Side-chain replacements in a minibinder against a Planctomycetia restriction endonuclease

The starting design is a 67-residue minibinder with two helices, and the calculation cannot place it reliably on its target, a restriction endonuclease from Planctomycetia. All structures and binding effects described here come from computation rather than experiment.

Target sequence, possibly a single domain of the enzyme: MGGMIPSMPQTPFWHLAPTDGRQKKPFQQEIFLLETYVAGLFFAENLQDVEVFLVPGFRLELLREPQNEYDEQAIQIFVSPKGRPKQRIGYVPRAKNEILSRLMDAGKFLYGIIQEKHPHTDGQFDLTIRIFMED

Starting binder sequence: SREVRAIRKFQAKVGRAFKKFAKENGLTKKQYDFLSMAIMDILDPIYDVLLERQRLRYEANGGKPDD

This is the structural model for those sequences.
């Protein structure tokens, strides 16, 4: 319906208004919620399979795990590379997941962005991520 | 940063020890996941305390890392 986005000043027809006047873009309504480390990264299985993607700026998928026996508010963190099965790398820390889990259960879309990778001795590493909500 | 490095080294040691324990005692995936989350939950408050100490030391050191 209507790719009619007239330039306002040049139309003699009062009916030709801007498409809807909204100034938002779908990806520009990203709301920063918090920054956290990835809990349980040291316990993740087969982490080497996705380590190449664990770089600053990489987007991580968040997925609720309401059946989690330890924490019904659990939020899983996945690496979802194109053309490969997604792989869980850890969780949002329990101390930080209450509000986030409630937002997700209310239908809000949350995701993570890798902020920093911190190497440790013996080849292990830690990750800091930022969590956003897309409105 | 010195505090962050210390807790990360400790977490790595705990992770290795737990993985060894889990393998030697035949823990199921469900048991492994449950206990690893419990372990990390215990460690969280230490991590937050050490990060706050790092921030305070950074401010006291004129905005330079104390690595």
């Amino acid at each position: 319906m209507g790719g009619m986005i007239p330039s306002m000043p040049q139309t003699p027809f009062w009916h030709l208004a801007p498409t809807d006047g909204r100034q938002k873009k779908p990806f520009q309504q990203e709301i920063f919620l918090l920054e956290t480390y990835v809990a349980g990264l040291f316990f993740a299985e087969n982490l080497q399979d996705v380590e190449v993607f664990l770089v600053p700026g990489f987007r991580l998928e968040l997925l609720r795990e309401p059946q989690n026996e330890y924490d019904e508010q659990a939020i899983q963190i996945f690496v979802s590379p194109k053309g490969r099965p997604k792989q869980r790398i850890g969780y949002v820390p329990r101390a930080k997941n209450e509000i986030l889990s409630r937002l997700m259960d209310a239908g809000k879309f949350l995701y993570g962005i890798i902020q920093e990778k911190h190497p440790h001795t013996d080849g292990q590493f830690d990750l800091t991520i930022r969590i956003f909500m897309e409105d | 940063s010195r505090e962050v490095r210390a807790i990360r080294k400790f977490q790595a040691k705990v992770g290795r020890a737990f993985k060894k324990f889990a393998k030697e005692n035949g823990l199921t995936k469900k048991q492994y996941d449950f206990l690893s989350m419990a372990i990390m939950d215990i460690l969280d408050p230490i991590y937050d305390v050490l990060l706050e100490r790092q921030r305070l030391r950074y401010e006291a050191n004129g905005g330079k890392p104390d690595d």

Asp44Gly, in the binder's second helix, is predicted to be neutral. It removes a negative charge and makes the backbone more flexible, but the binder's placement remains uncertain, so there are no dependable contacts to compare.

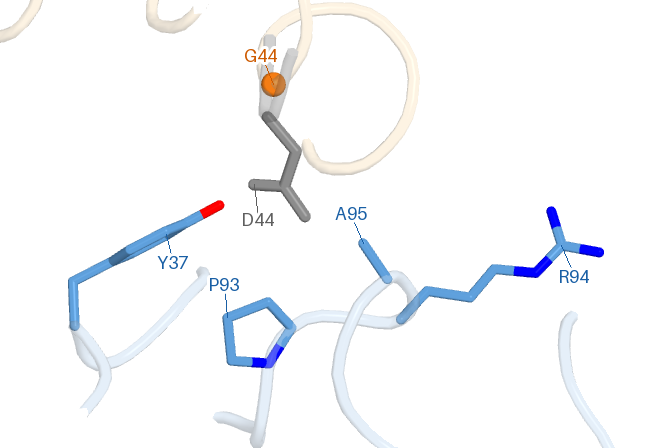
Asp44Gly near target Tyr37, Pro93 and Arg94, with the old side chain in gray, the new residue in orange and target residues in blue. Throughout, dashed lines are the polar contacts of just the one model drawn; the text goes by what most predictions agree on, which may be fewer bonds.

Ser36Val, Met37Ala and Asp44Asn together are disfavored by the calculation. The second helix loses a hydroxyl, a long nonpolar side chain and a charge, and without a defined interface no single loss can be blamed.

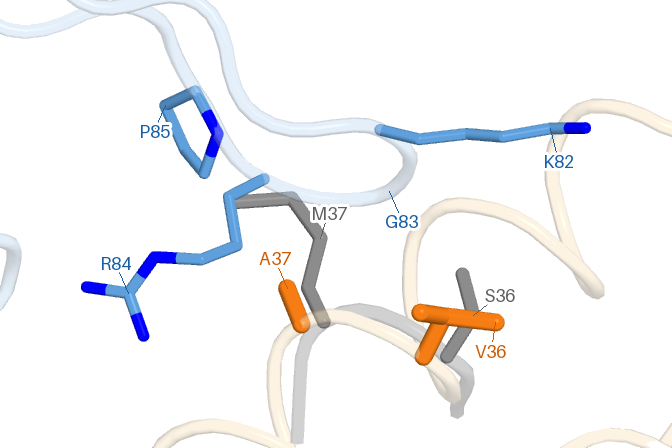
Met37Ala and Ser36Val near target Lys82, Arg84 and Pro85, with the old binder superimposed on the new pose.

With Arg8Glu, Phe18Gln and Lys19Arg in the first helix, predicted binding is weaker. The charge reversal or the lost aromatic ring could matter, but the placement is too uncertain to tell.

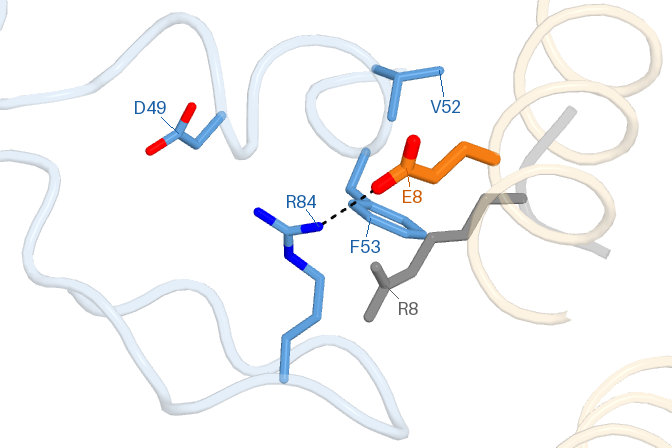
Arg8Glu near target Asp49, Phe53 and Arg84, with the old binder superimposed on the new pose.

Lys30Gln is predicted to be tolerated. Removing this positive charge early in the second helix leaves the binder without a settled position.

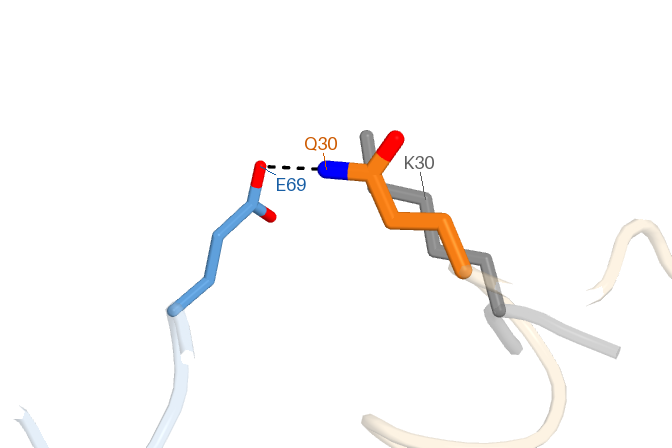
Lys30Gln near target Glu69.

The pair Lys19Trp and Ser36Trp is predicted to be deleterious. Adding a large aromatic ring to each helix does not establish an interface.

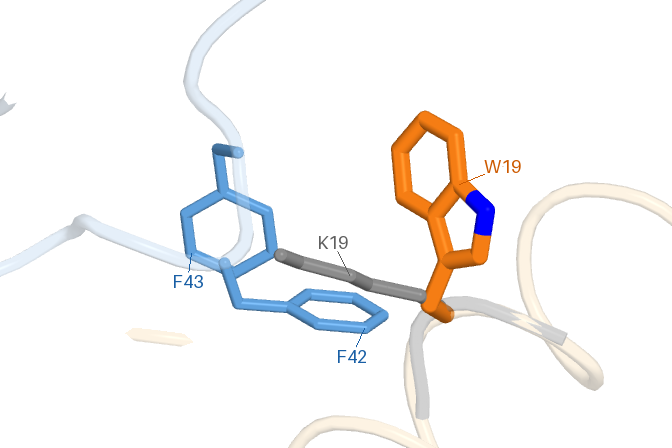
Lys19Trp near target Phe42 and Phe43, with the old binder superimposed on the new pose.

A variant combining Lys19Met in the first helix with Lys29Tyr and Ala38Val in the second is disfavored by the calculation. It trades two positive charges for more hydrophobic surface, and no reliable contacts explain the result.

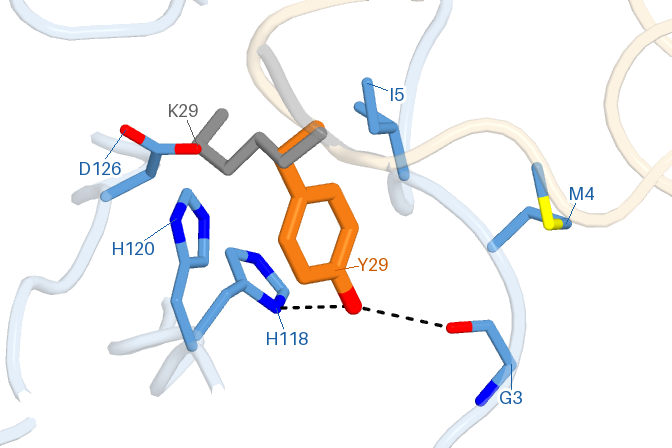
Lys29Tyr near target Met4, His118 and His120, with the old binder superimposed on the new pose.

Arg8Gln leaves predicted binding about the same. An uncharged polar side chain at this first-helix position does not resolve where the binder sits.

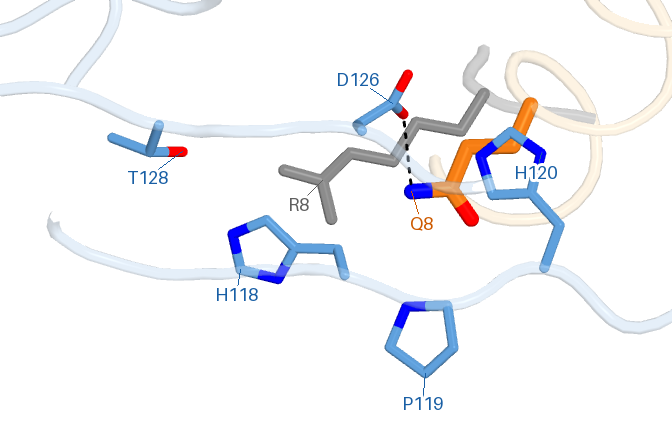
Arg8Gln near target His118, His120 and Asp126.

Asp44Ile is predicted to be damaging. Because glycine is tolerated here, the cause may be the branched side chain more than the lost charge, although the placement is again uncertain.

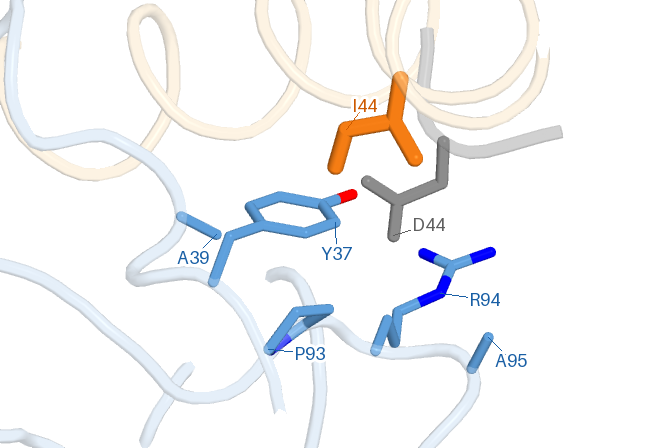
Asp44Ile near target Tyr37, Ala39 and Pro93.

Tyr47Trp with Asp48Glu is predicted to be neutral. These second-helix replacements enlarge an aromatic and an acidic side chain without defining an interface, and the starting sequence remains the best design so far.

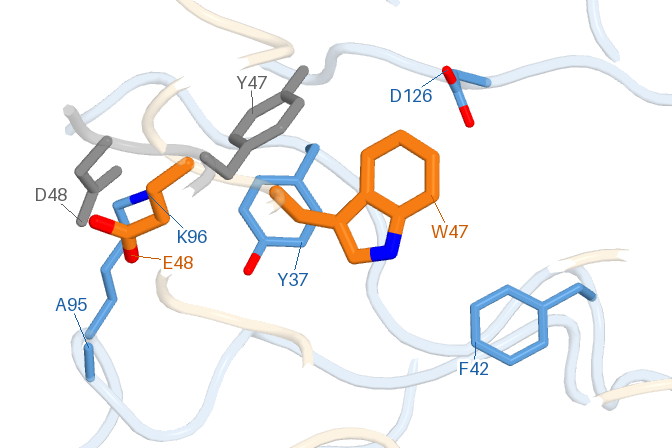
Tyr47Trp and Asp48Glu near target Tyr37, Lys96 and Asp126.

Ala12Tyr, in the first helix, is strongly favored by the calculation and is carried forward. The binder now takes a defined position, with the new ring against target Phe42 and Gln124 and a hydrogen bond to the backbone of target Phe125. Tyrosine reaches much farther than the methyl group of alanine, and it plausibly supplies an anchor that the helix lacked.

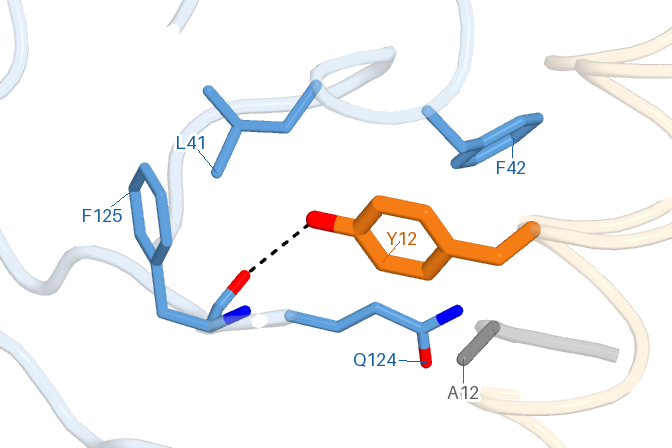
Ala12Tyr near target Phe42, Gln124 and Phe125.

On this new background, Arg8His with Leu51Ile is predicted to be tolerated, and the best design so far is unchanged. Binder Arg8 lies against target His120 and forms a salt bridge with target Asp126, whereas histidine keeps only the His120 contact. In the second helix, Leu51 grazes target Tyr37 and isoleucine makes no lasting contact. Binder Tyr12 and Lys19 also lose their hydrogen bonds to the target backbone at Phe125 and Ala44. These polar links thus appear dispensable, which suggests that Tyr12 contributes largely through its ring.

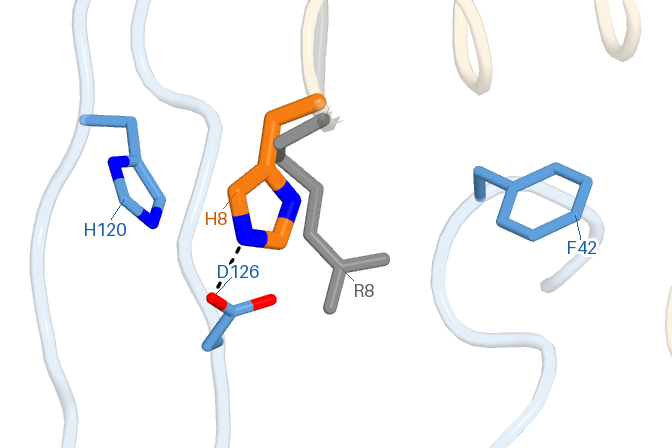
Arg8His near target Phe42, His120 and Asp126.

Phe34Asn and Met37Ile, both in the second helix, make predicted binding weaker. Binder Phe34 rests on Glu69 and Tyr70 in a target loop, while asparagine touches Tyr70 and hydrogen bonds to the Glu69 backbone. Isoleucine keeps the methionine's contacts with target Tyr70 and Tyr91 and adds Asn68, but binder Asp41 loses its hydrogen bond to target Tyr70. The new contacts may not compensate for that bond and the phenyl ring, though the effects of the two replacements cannot be separated.

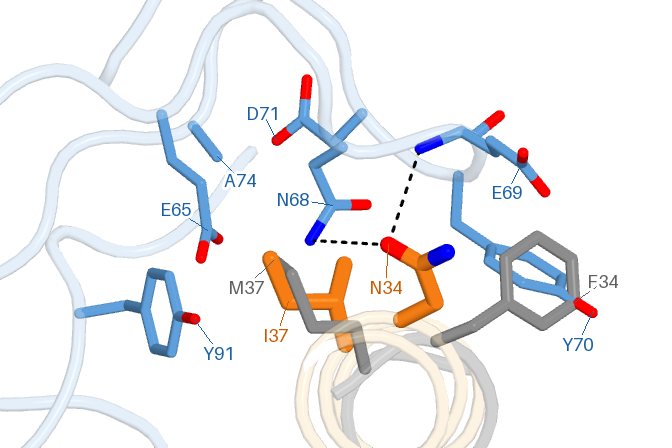
Met37Ile and Phe34Asn near target Asn68, Glu69, Tyr70 and Tyr91.

The combination of Arg8Tyr, Tyr47Leu and Tyr58Lys is predicted to be highly advantageous, and all three join Tyr12 in the best design so far. Binder Tyr8 lies against target His120 and Asp126 as arginine did, without the salt bridge. Binder Leu47 keeps the contact with target Tyr37 but gives up the tyrosine's hydrogen bond to Asp126. Position 58, late in the second helix, has no persistent target contact with either side chain. A ring may fit better against the histidine, or leucine against target Tyr37, but the contacts do not explain so large a gain or identify its source.

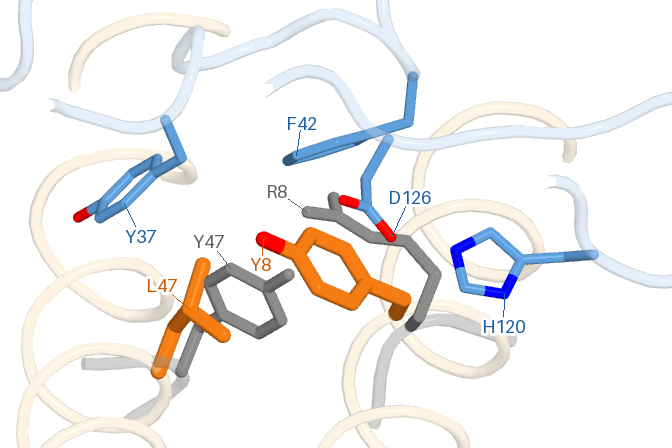
Arg8Tyr and Tyr47Leu near target Tyr37, His120 and Asp126.

With Asp44Trp, predicted binding is much weaker. Tryptophan touches target Tyr37, as aspartate does, and also reaches target Pro93, while binder Lys19 gains a hydrogen bond to the backbone of target Phe42. However, binder Leu47 and Asp48 both lose contact with target Tyr37, including the hydrogen bond from Asp48. The bulky indole probably crowds out these neighbors one helical turn away, consistent with the earlier results for isoleucine and glycine.

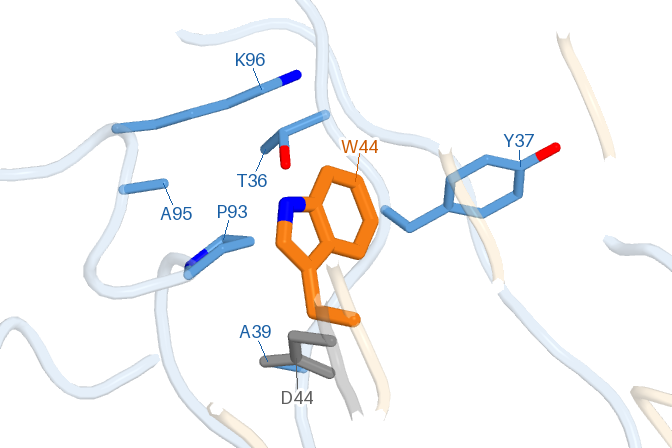
Asp44Trp near target Tyr37, Pro93 and Lys96.

Ile39Val with Leu47Phe is strongly disfavored by the calculation. Binder position 39 still meets target Phe43 and position 47 still meets target Tyr37, so the contacts offer no clear explanation. The shorter valine may fill its space less well, or the rigid phenyl ring may fit less easily than leucine.

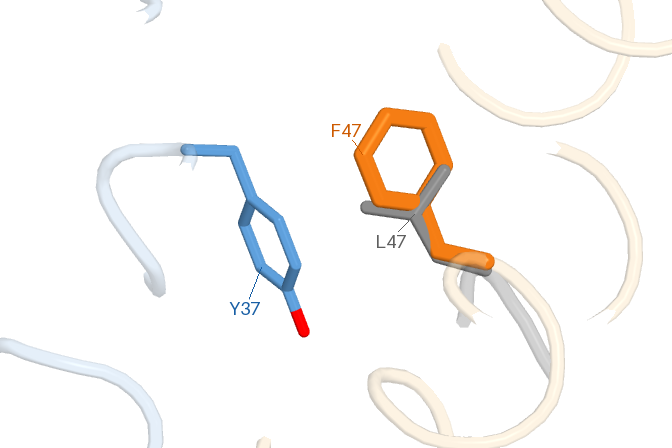
Leu47Phe near target Tyr37.

Ile7Phe with Met37Tyr is predicted to be beneficial, and both are kept. Position 7, in the first helix, makes no stable target contact before or after. At binder position 37, methionine touches target Tyr70 and Tyr91, and tyrosine extends this patch to Asn68, Asp71 and Ala74, with a hydrogen bond to Asp71. Binder Met40 meanwhile loses contact with target Phe43. A ring with a polar tip suits this mix of aromatic and polar neighbors and is the likelier source of the gain, although neither replacement is tested alone.

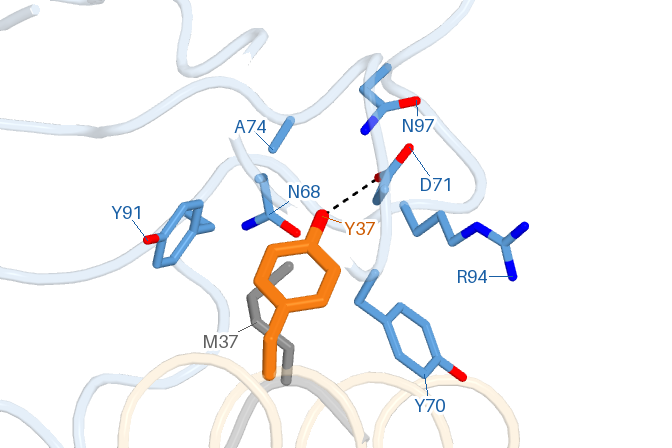
Met37Tyr near target Asn68, Tyr70, Asp71, Ala74 and Tyr91.

This variant is the best design overall. It carries Ile7Phe, Arg8Tyr, Ala12Tyr, Met37Tyr, Tyr47Leu and Tyr58Lys, has a confidently modelled interface, and is predicted to bind much more strongly than the starting design.

Final binder sequence: SREVRAFYKFQYKVGRAFKKFAKENGLTKKQYDFLSYAIMDILDPILDVLLERQRLRKEANGGKPDD

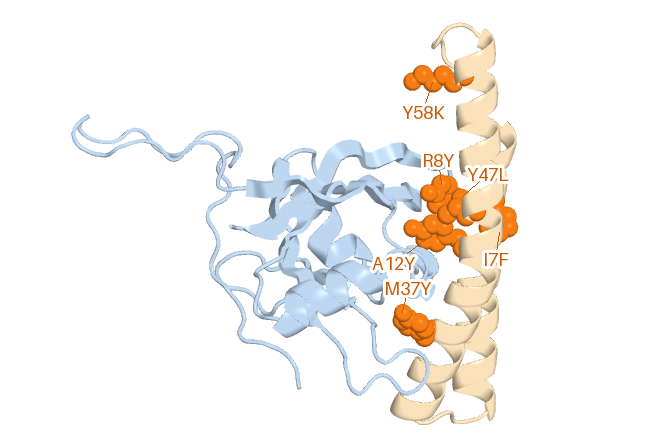
The whole final complex, with the target in pale blue, the binder in pale orange and side chains that differ from the start as orange spheres.

On the binder's first helix, the predictions favor aromatic side chains facing the target. The clearest case is tyrosine at position 12, against target Phe42 and Gln124, the only replacement that brings a predicted gain on its own. Tyrosine at position 8, against target His120 and Asp126, is supported only as part of a group. Binder Gln11 and Leu43 also cover target Phe42, while binder Phe18, Lys19, Ser36 and Ile39 surround target Phe43.

On the second helix, the predictions favor phenylalanine at position 34 and tyrosine at 37 against the target loop around Tyr70. Target Tyr37 is best met by a small residue at binder position 44, leucine at 47 and a hydrogen-bonding aspartate at 48. Binder Lys30, Asp41 and Asp48 form modelled salt bridges with target Glu69, Arg94 and Lys96, respectively, although their individual value in this interface is untested.

The predictions disfavor isoleucine or tryptophan at position 44, Phe34Asn combined with Met37Ile, and Ile39Val combined with Leu47Phe. They do not reward bulk or extra hydrogen bonds as such, and larger side chains appear to help where they fit the target surface and leave the important neighboring contacts in place.